The surface this nanobody covers, on the ATP-dependent DNA ligase from Amycolatopsis, combines strands and loops: greasy side chains lie among several positively charged ones, with exposed backbone at the edges. The two chains are numbered sequentially as shown.

Target: MSERRPAFVLHEHWRPRHHFDLRLEEDGVLRSWAVPRGLPPDPAENRLAVAVPDHALDHLAYEDETKKVADTGWWEEHDRTAKRILFTLHGRAGAVRYALIRTARDWLLHRTQDQPTP
Starting nanobody: QVQLVESGGGLVQAGGSLRLSCAASGSISNDNLMGWYRQAPGKERELVAAIIFGRSTYYADSVKGRFTISRDNAKNTVYLQMNSLKPEDTAVYYCNFVDINSTSTKPSEYNYWGKGTPVTVSS

Nothing here comes from the bench: the structures are computed, and so is every effect on binding.

In the starting model, three stretches of the binder do most of the work. In CDR2, binder Y58 lies against target N46, L48 and L108, F53 against I101 and H110, and S56 and T57 hydrogen-bond around P43, A44 and N46. In CDR3, binder I100 meets target I101, N101 hydrogen-bonds to R84, and Y110 covers K83. Binder D31, in CDR1, forms a salt bridge with target R84, while the framework residues D61 and K64 pair with R37 and E45. This is the first parent sequence. A swap that improves the prediction is kept and becomes part of the next parent; any other is dropped.

Good or bad for binding: Y58L? Bad, by a large predicted margin, so the parent sequence stays. Y58 sits in CDR2, with its ring against target N46, L48 and L108. With leucine there, the model finds no placement it can trust, so there are no new contacts to compare. A likely reason is the lost aromatic ring: leucine is greasy, but offers a smaller surface.

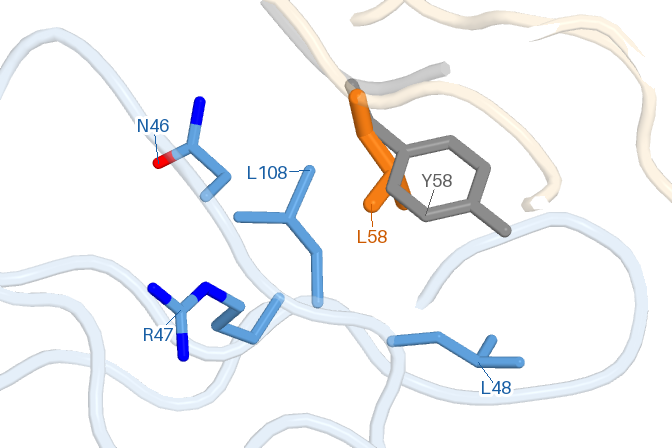
Close-up of Y58L, with the old side chain in gray, the new one in orange and target residues N46, R47, L48 and L108 in blue. Dashes in these pictures mark polar contacts in a single prediction; the text counts only contacts that most of the models share.

Should L33M + D99N be considered a gain-of-binding variant? No, it is predicted to lose binding, and heavily; the parent is unchanged. In the parent, L33 in CDR1 makes only light contact with target I101, R102, T103 and L108, and D99 in CDR3 just reaches K83. The mutant has no dependable pose. Such slight contacts don't explain so large a loss, and the pair can't show which swap is responsible.

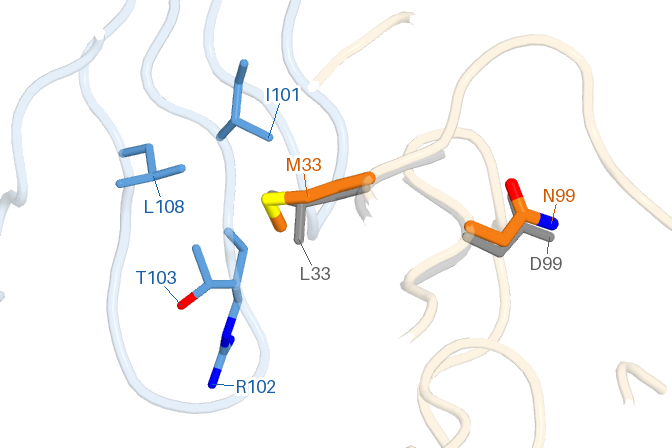
Close-up of L33M + D99N, with target residues I101, R102, T103 and L108.

Does the I100V variant bind the target less well than the parent sequence? Yes, less well is the prediction, by a plain margin, and the swap is dropped. I100 is a CDR3 residue that lies against target I101, one greasy side chain on another. Valine is greasy too but slightly smaller, so it may fill the space less fully. The model gives no reliable pose in which to check this.

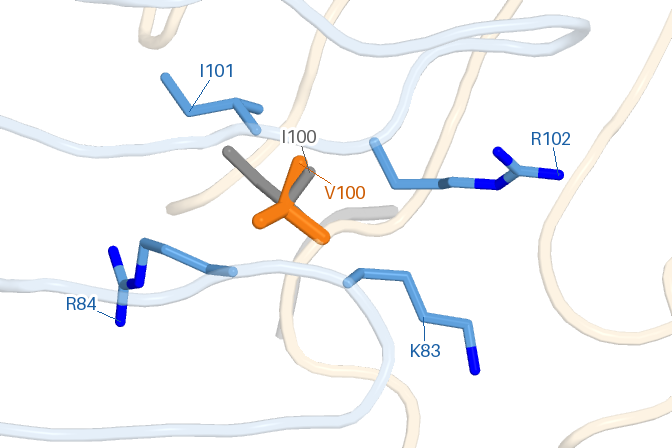
Close-up of I100V, with target residues K83, R84, I101 and R102.

How is the thermodynamic favourability of binding affected by D99Y? It is predicted to go down, by a lot, and the parent sequence carries on. D99 is small and only just meets target K83. Tyrosine is much bulkier, and perhaps this spot has no room for it; with no trustworthy pose for the mutant, that stays a guess.

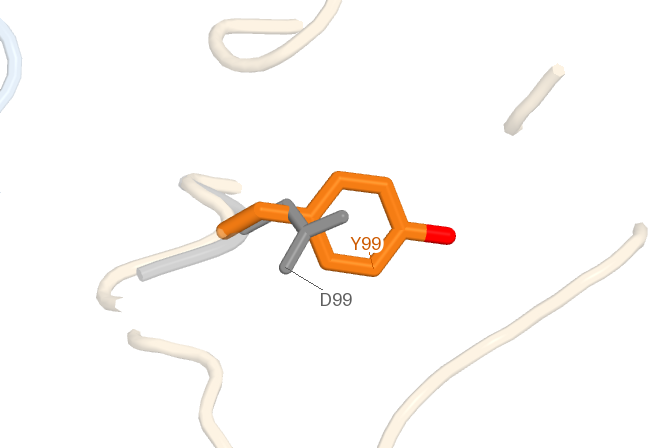
Close-up of D99Y, with the variant laid onto the earlier design's pose and no target residue close enough to be drawn.

Good or bad for binding: L33F + S56H? Bad, with a large predicted loss, and neither swap is kept. S56, in CDR2, is the busier position: its side chain hydrogen-bonds to the backbone of target P43, and it also bonds with N46 and H110. L33 touches the target only lightly. Histidine is polar but much larger than serine, so it may not fit where serine does. The model can't place the mutant securely, and the two swaps can't be told apart.

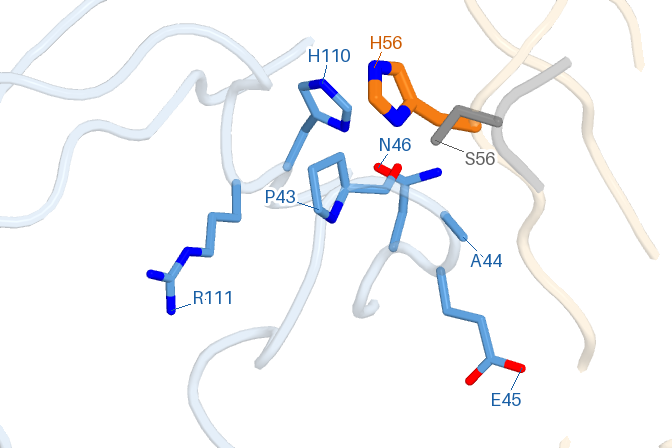
Close-up of S56H, with the variant laid onto the earlier design's pose and target residues P43, A44, E45, N46, H110 and R111.

Should N96D + N101D + Y110R be considered a gain-of-binding variant? No, it is predicted to lose binding, by a large margin, and the parent stays as it is. All three positions are in CDR3. N96 grazes target A104, N101 hydrogen-bonds to R84, and Y110 lies over K83. Y110R brings a positive charge towards a lysine, which should repel it, and that may contribute. The model offers no firm pose, and the three swaps are not separated.

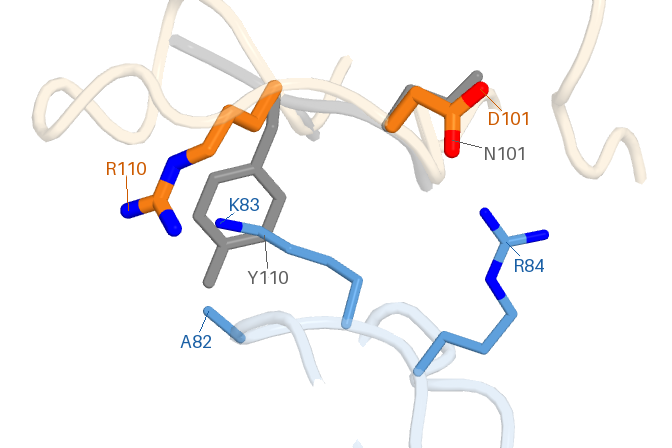
Close-up of Y110R and N101D, with the variant laid onto the earlier design's pose and target residues A82, K83 and R84.

Does the D99N variant bind the target less well than the parent sequence? No, it is predicted to bind better, and N99 is carried forward. The contacts don't say why: aspartate and asparagine both just reach target K83, and giving up a negative charge beside a lysine would not obviously help. The result does shed light on L33M + D99N. Since D99N alone is favorable, the loss in that pair points to L33M, or to the combination.

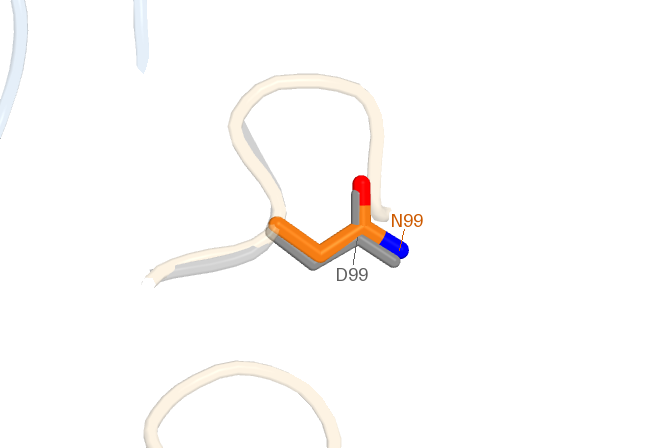
Close-up of D99N, with no target residue close enough to be drawn.

How is the thermodynamic favourability of binding affected by N101Y + Y110D? It is predicted to go up, and both swaps join the parent sequence. In the parent, N101 only brushes target R84, whereas Y101 lies against it; an aromatic ring can stack well on arginine's long side chain. At 110, the packing over K83 shrinks to a light touch. Elsewhere, binder F53 gains H110, V98 gains K83, and the backbone of I100 hydrogen-bonds to T81. In exchange, I52 no longer packs on N46 or L108, and T57 loses a backbone hydrogen bond to N46. The two swaps share the credit.

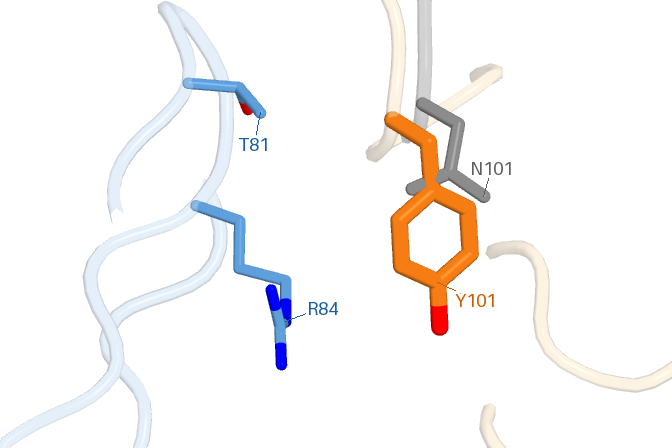
Close-up of N101Y, with target residues T81 and R84.

Good or bad for binding: T105M + K106S? Neither; the prediction is about level, and the parent is kept. These CDR3 residues sit at the margin. Residue 105 grazes target A82 before and after, and residue 106 has no lasting contact either way. Y58 does lose its packing on N46, but otherwise little changes at the interface, which fits a flat result.

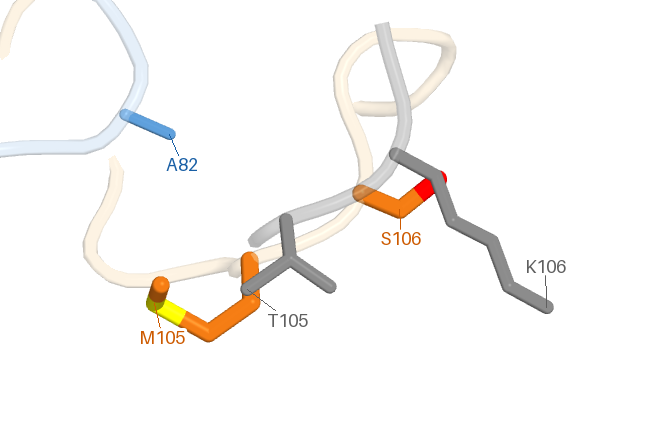
Close-up of T105M + K106S, with target residue A82.

Should I52V be considered a gain-of-binding variant? Yes, it is predicted to gain binding, and V52 is kept. I52, in CDR2, packs on target I101; the slightly smaller valine only skims N46. That is less contact, not more, so the contacts leave the gain unexplained.

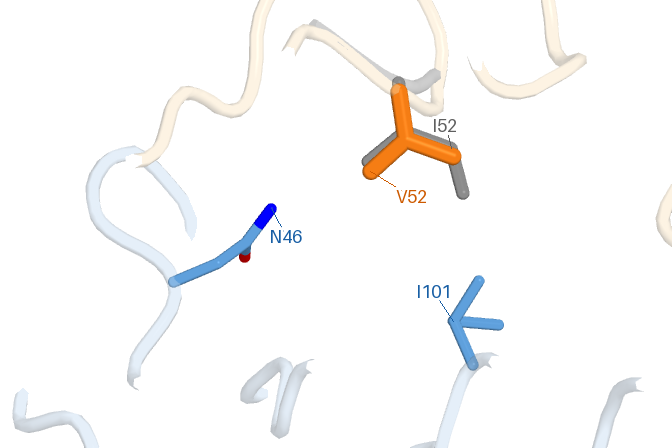
Close-up of I52V, with target residues N46 and I101.

Does the D31E + T57V + Y58F variant bind the target less well than the parent sequence? No, better, according to the model, and all three swaps are carried forward. Residue 31 has no steady target contact before or after. Residue 57 keeps its backbone-to-backbone hydrogen bonds with target A44 and N46, which don't depend on the side chain. F58 keeps the ring, holds on to N46, L48 and L108, and adds R47, while F53 gains A99. Losing a polar hydroxyl at 58 may suit these greasy neighbors, but the trio doesn't isolate that swap.

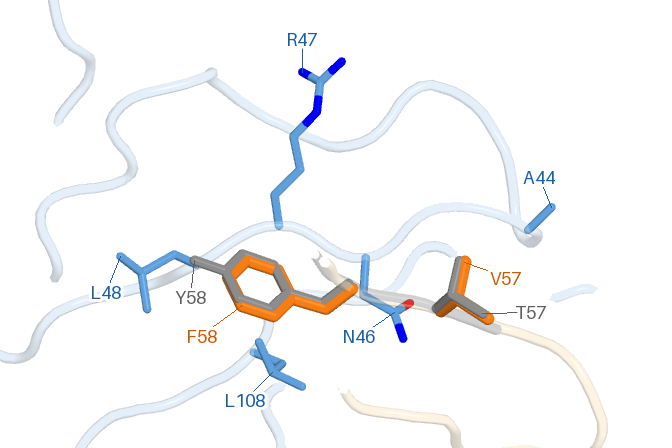
Close-up of Y58F and T57V, with target residues A44, N46, R47, L48 and L108.

How is the thermodynamic favourability of binding affected by L33M + E109W? It is predicted to go down sharply, so the parent sequence stands. L33 packs on target T103, and the backbone of E109 hydrogen-bonds to K83. In the mutant, M33 packs on I101 instead, while W109 bonds through its backbone to D79 and spreads over D79, R84, I85, L86 and A99. Those are plenty of contacts, but they belong to a different pose. The large tryptophan may favor that shift, though M33 is changed as well.

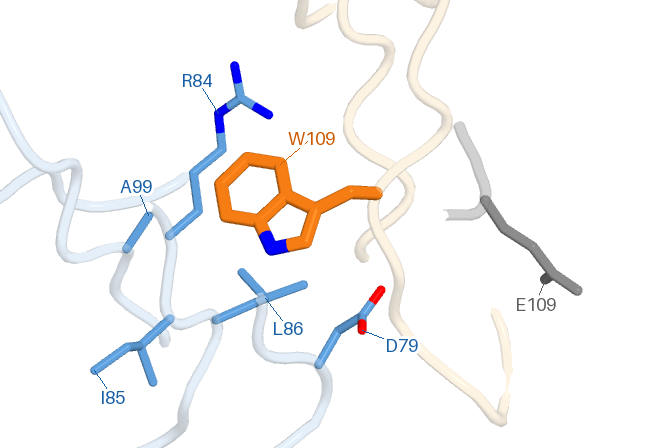
Close-up of E109W, with the old binder laid onto the new pose and target residues D79, R84, I85, L86 and A99.

Good or bad for binding: I100F? Bad, and the predicted loss is large; isoleucine stays. Residue 100 itself keeps its contacts: the backbone hydrogen bond to target T81 and the packing on K83, R84 and I101. The changes are in CDR2, where F53 loses A99, S56 loses its backbone bond to N46, and F58 loses R47, while V52 gains I101. Phenylalanine's extra bulk may be disturbing those neighbors.

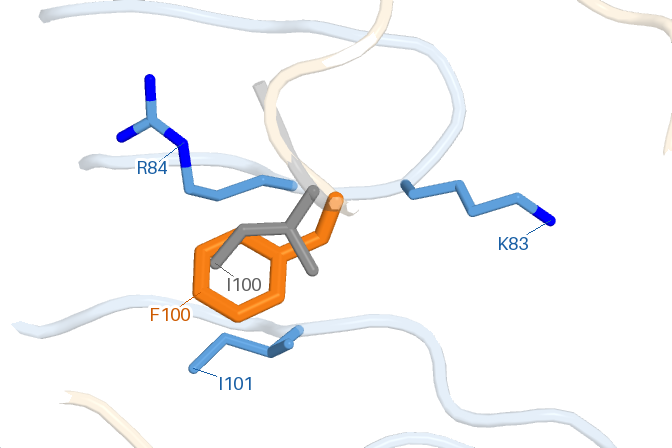
Close-up of I100F, with target residues K83, R84 and I101.

Should S56M + T105D be considered a gain-of-binding variant? No, it is predicted to lose binding, by a wide margin, and the parent is unchanged. The S56 side chain hydrogen-bonds to the backbone of target P43, and its own backbone bonds to N46. Methionine's side chain can't replace the first of these, a plausible cause. T105 has no steady contact to lose, but its swap isn't tested separately, and the mutant has no reliable pose.

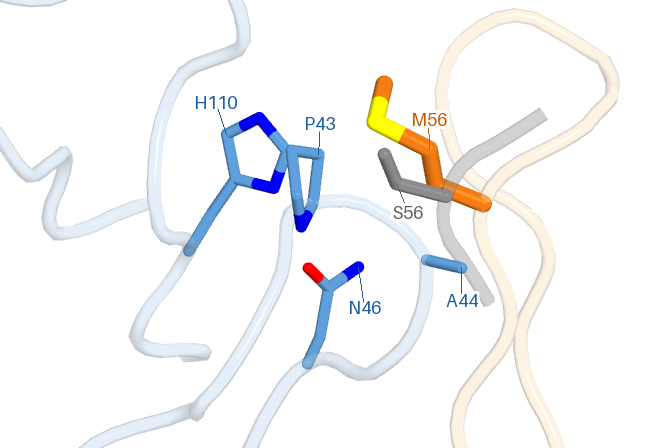
Close-up of S56M, with target residues P43, A44, N46 and H110.

Does the F53H + S56T + I100F variant bind the target less well than the parent sequence? Yes, far less well, the model predicts, and none of it is kept. F53 packs on target A99, I101 and H110, S56 holds P43 and N46, and I100 meets K83, R84 and I101. I100F is already predicted to be harmful alone, so this mutant says little about the other two swaps. Again, no pose is dependable.

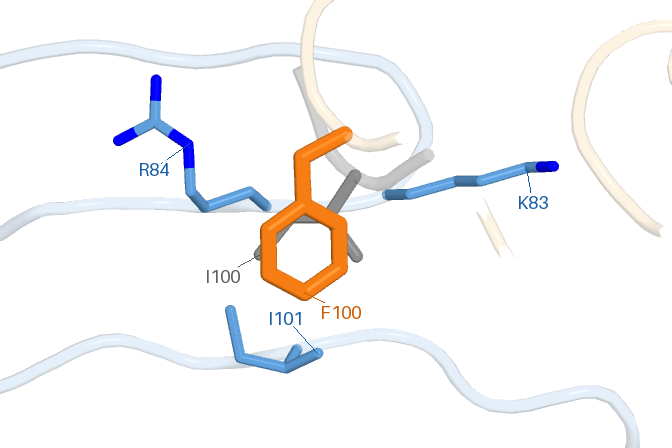
Close-up of I100F, with the variant laid onto the earlier design's pose and target residues K83, R84 and I101.

The overall best is therefore the parent sequence completed by D31E + T57V + Y58F, which also carries D99N, N101Y, Y110D and I52V. It is predicted to bind far better than the starting nanobody.

Final nanobody: QVQLVESGGGLVQAGGSLRLSCAASGSISNENLMGWYRQAPGKERELVAAIVFGRSVFYADSVKGRFTISRDNAKNTVYLQMNSLKPEDTAVYYCNFVNIYSTSTKPSEDNYWGKGTPVTVSS

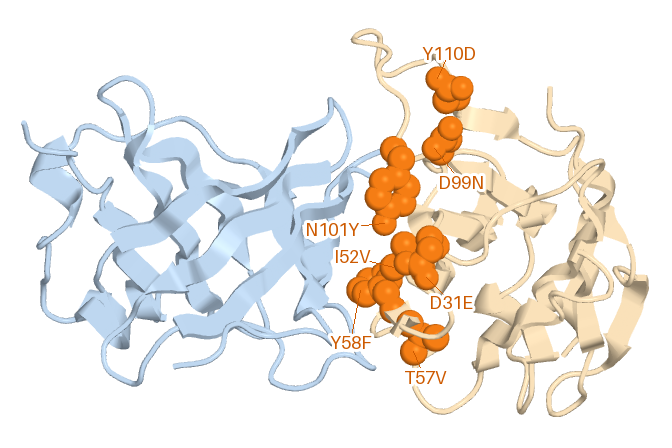
The whole final complex, with the target in pale blue, the binder in pale orange and the side chains that differ from the start as orange spheres.

What does this target want from a binder? The predictions favor an aromatic ring at 58, over target N46, R47, L48 and L108: leucine fails there, while phenylalanine appears in a favorable trio. At 100 they favor isoleucine itself, since both valine and phenylalanine lose alone. Serine at 56, reaching the P43 backbone, looks worth keeping, though each of its swaps is tested only alongside others. So does leucine at 33, with the same doubt. Tyrosine at 101, against R84, is promising, but arrives together with Y110D. At 99, asparagine is favored and bulky tyrosine is not; at 52, valine is favored over isoleucine, for reasons the contacts don't show. F53, packed on A99, I101 and H110, seems a greasy anchor, but is never tested alone. What the predictions caution against is changing the size of residue 100, stripping the ring from 58, and, more tentatively, adding positive charge near K83 or a large tryptophan at 109.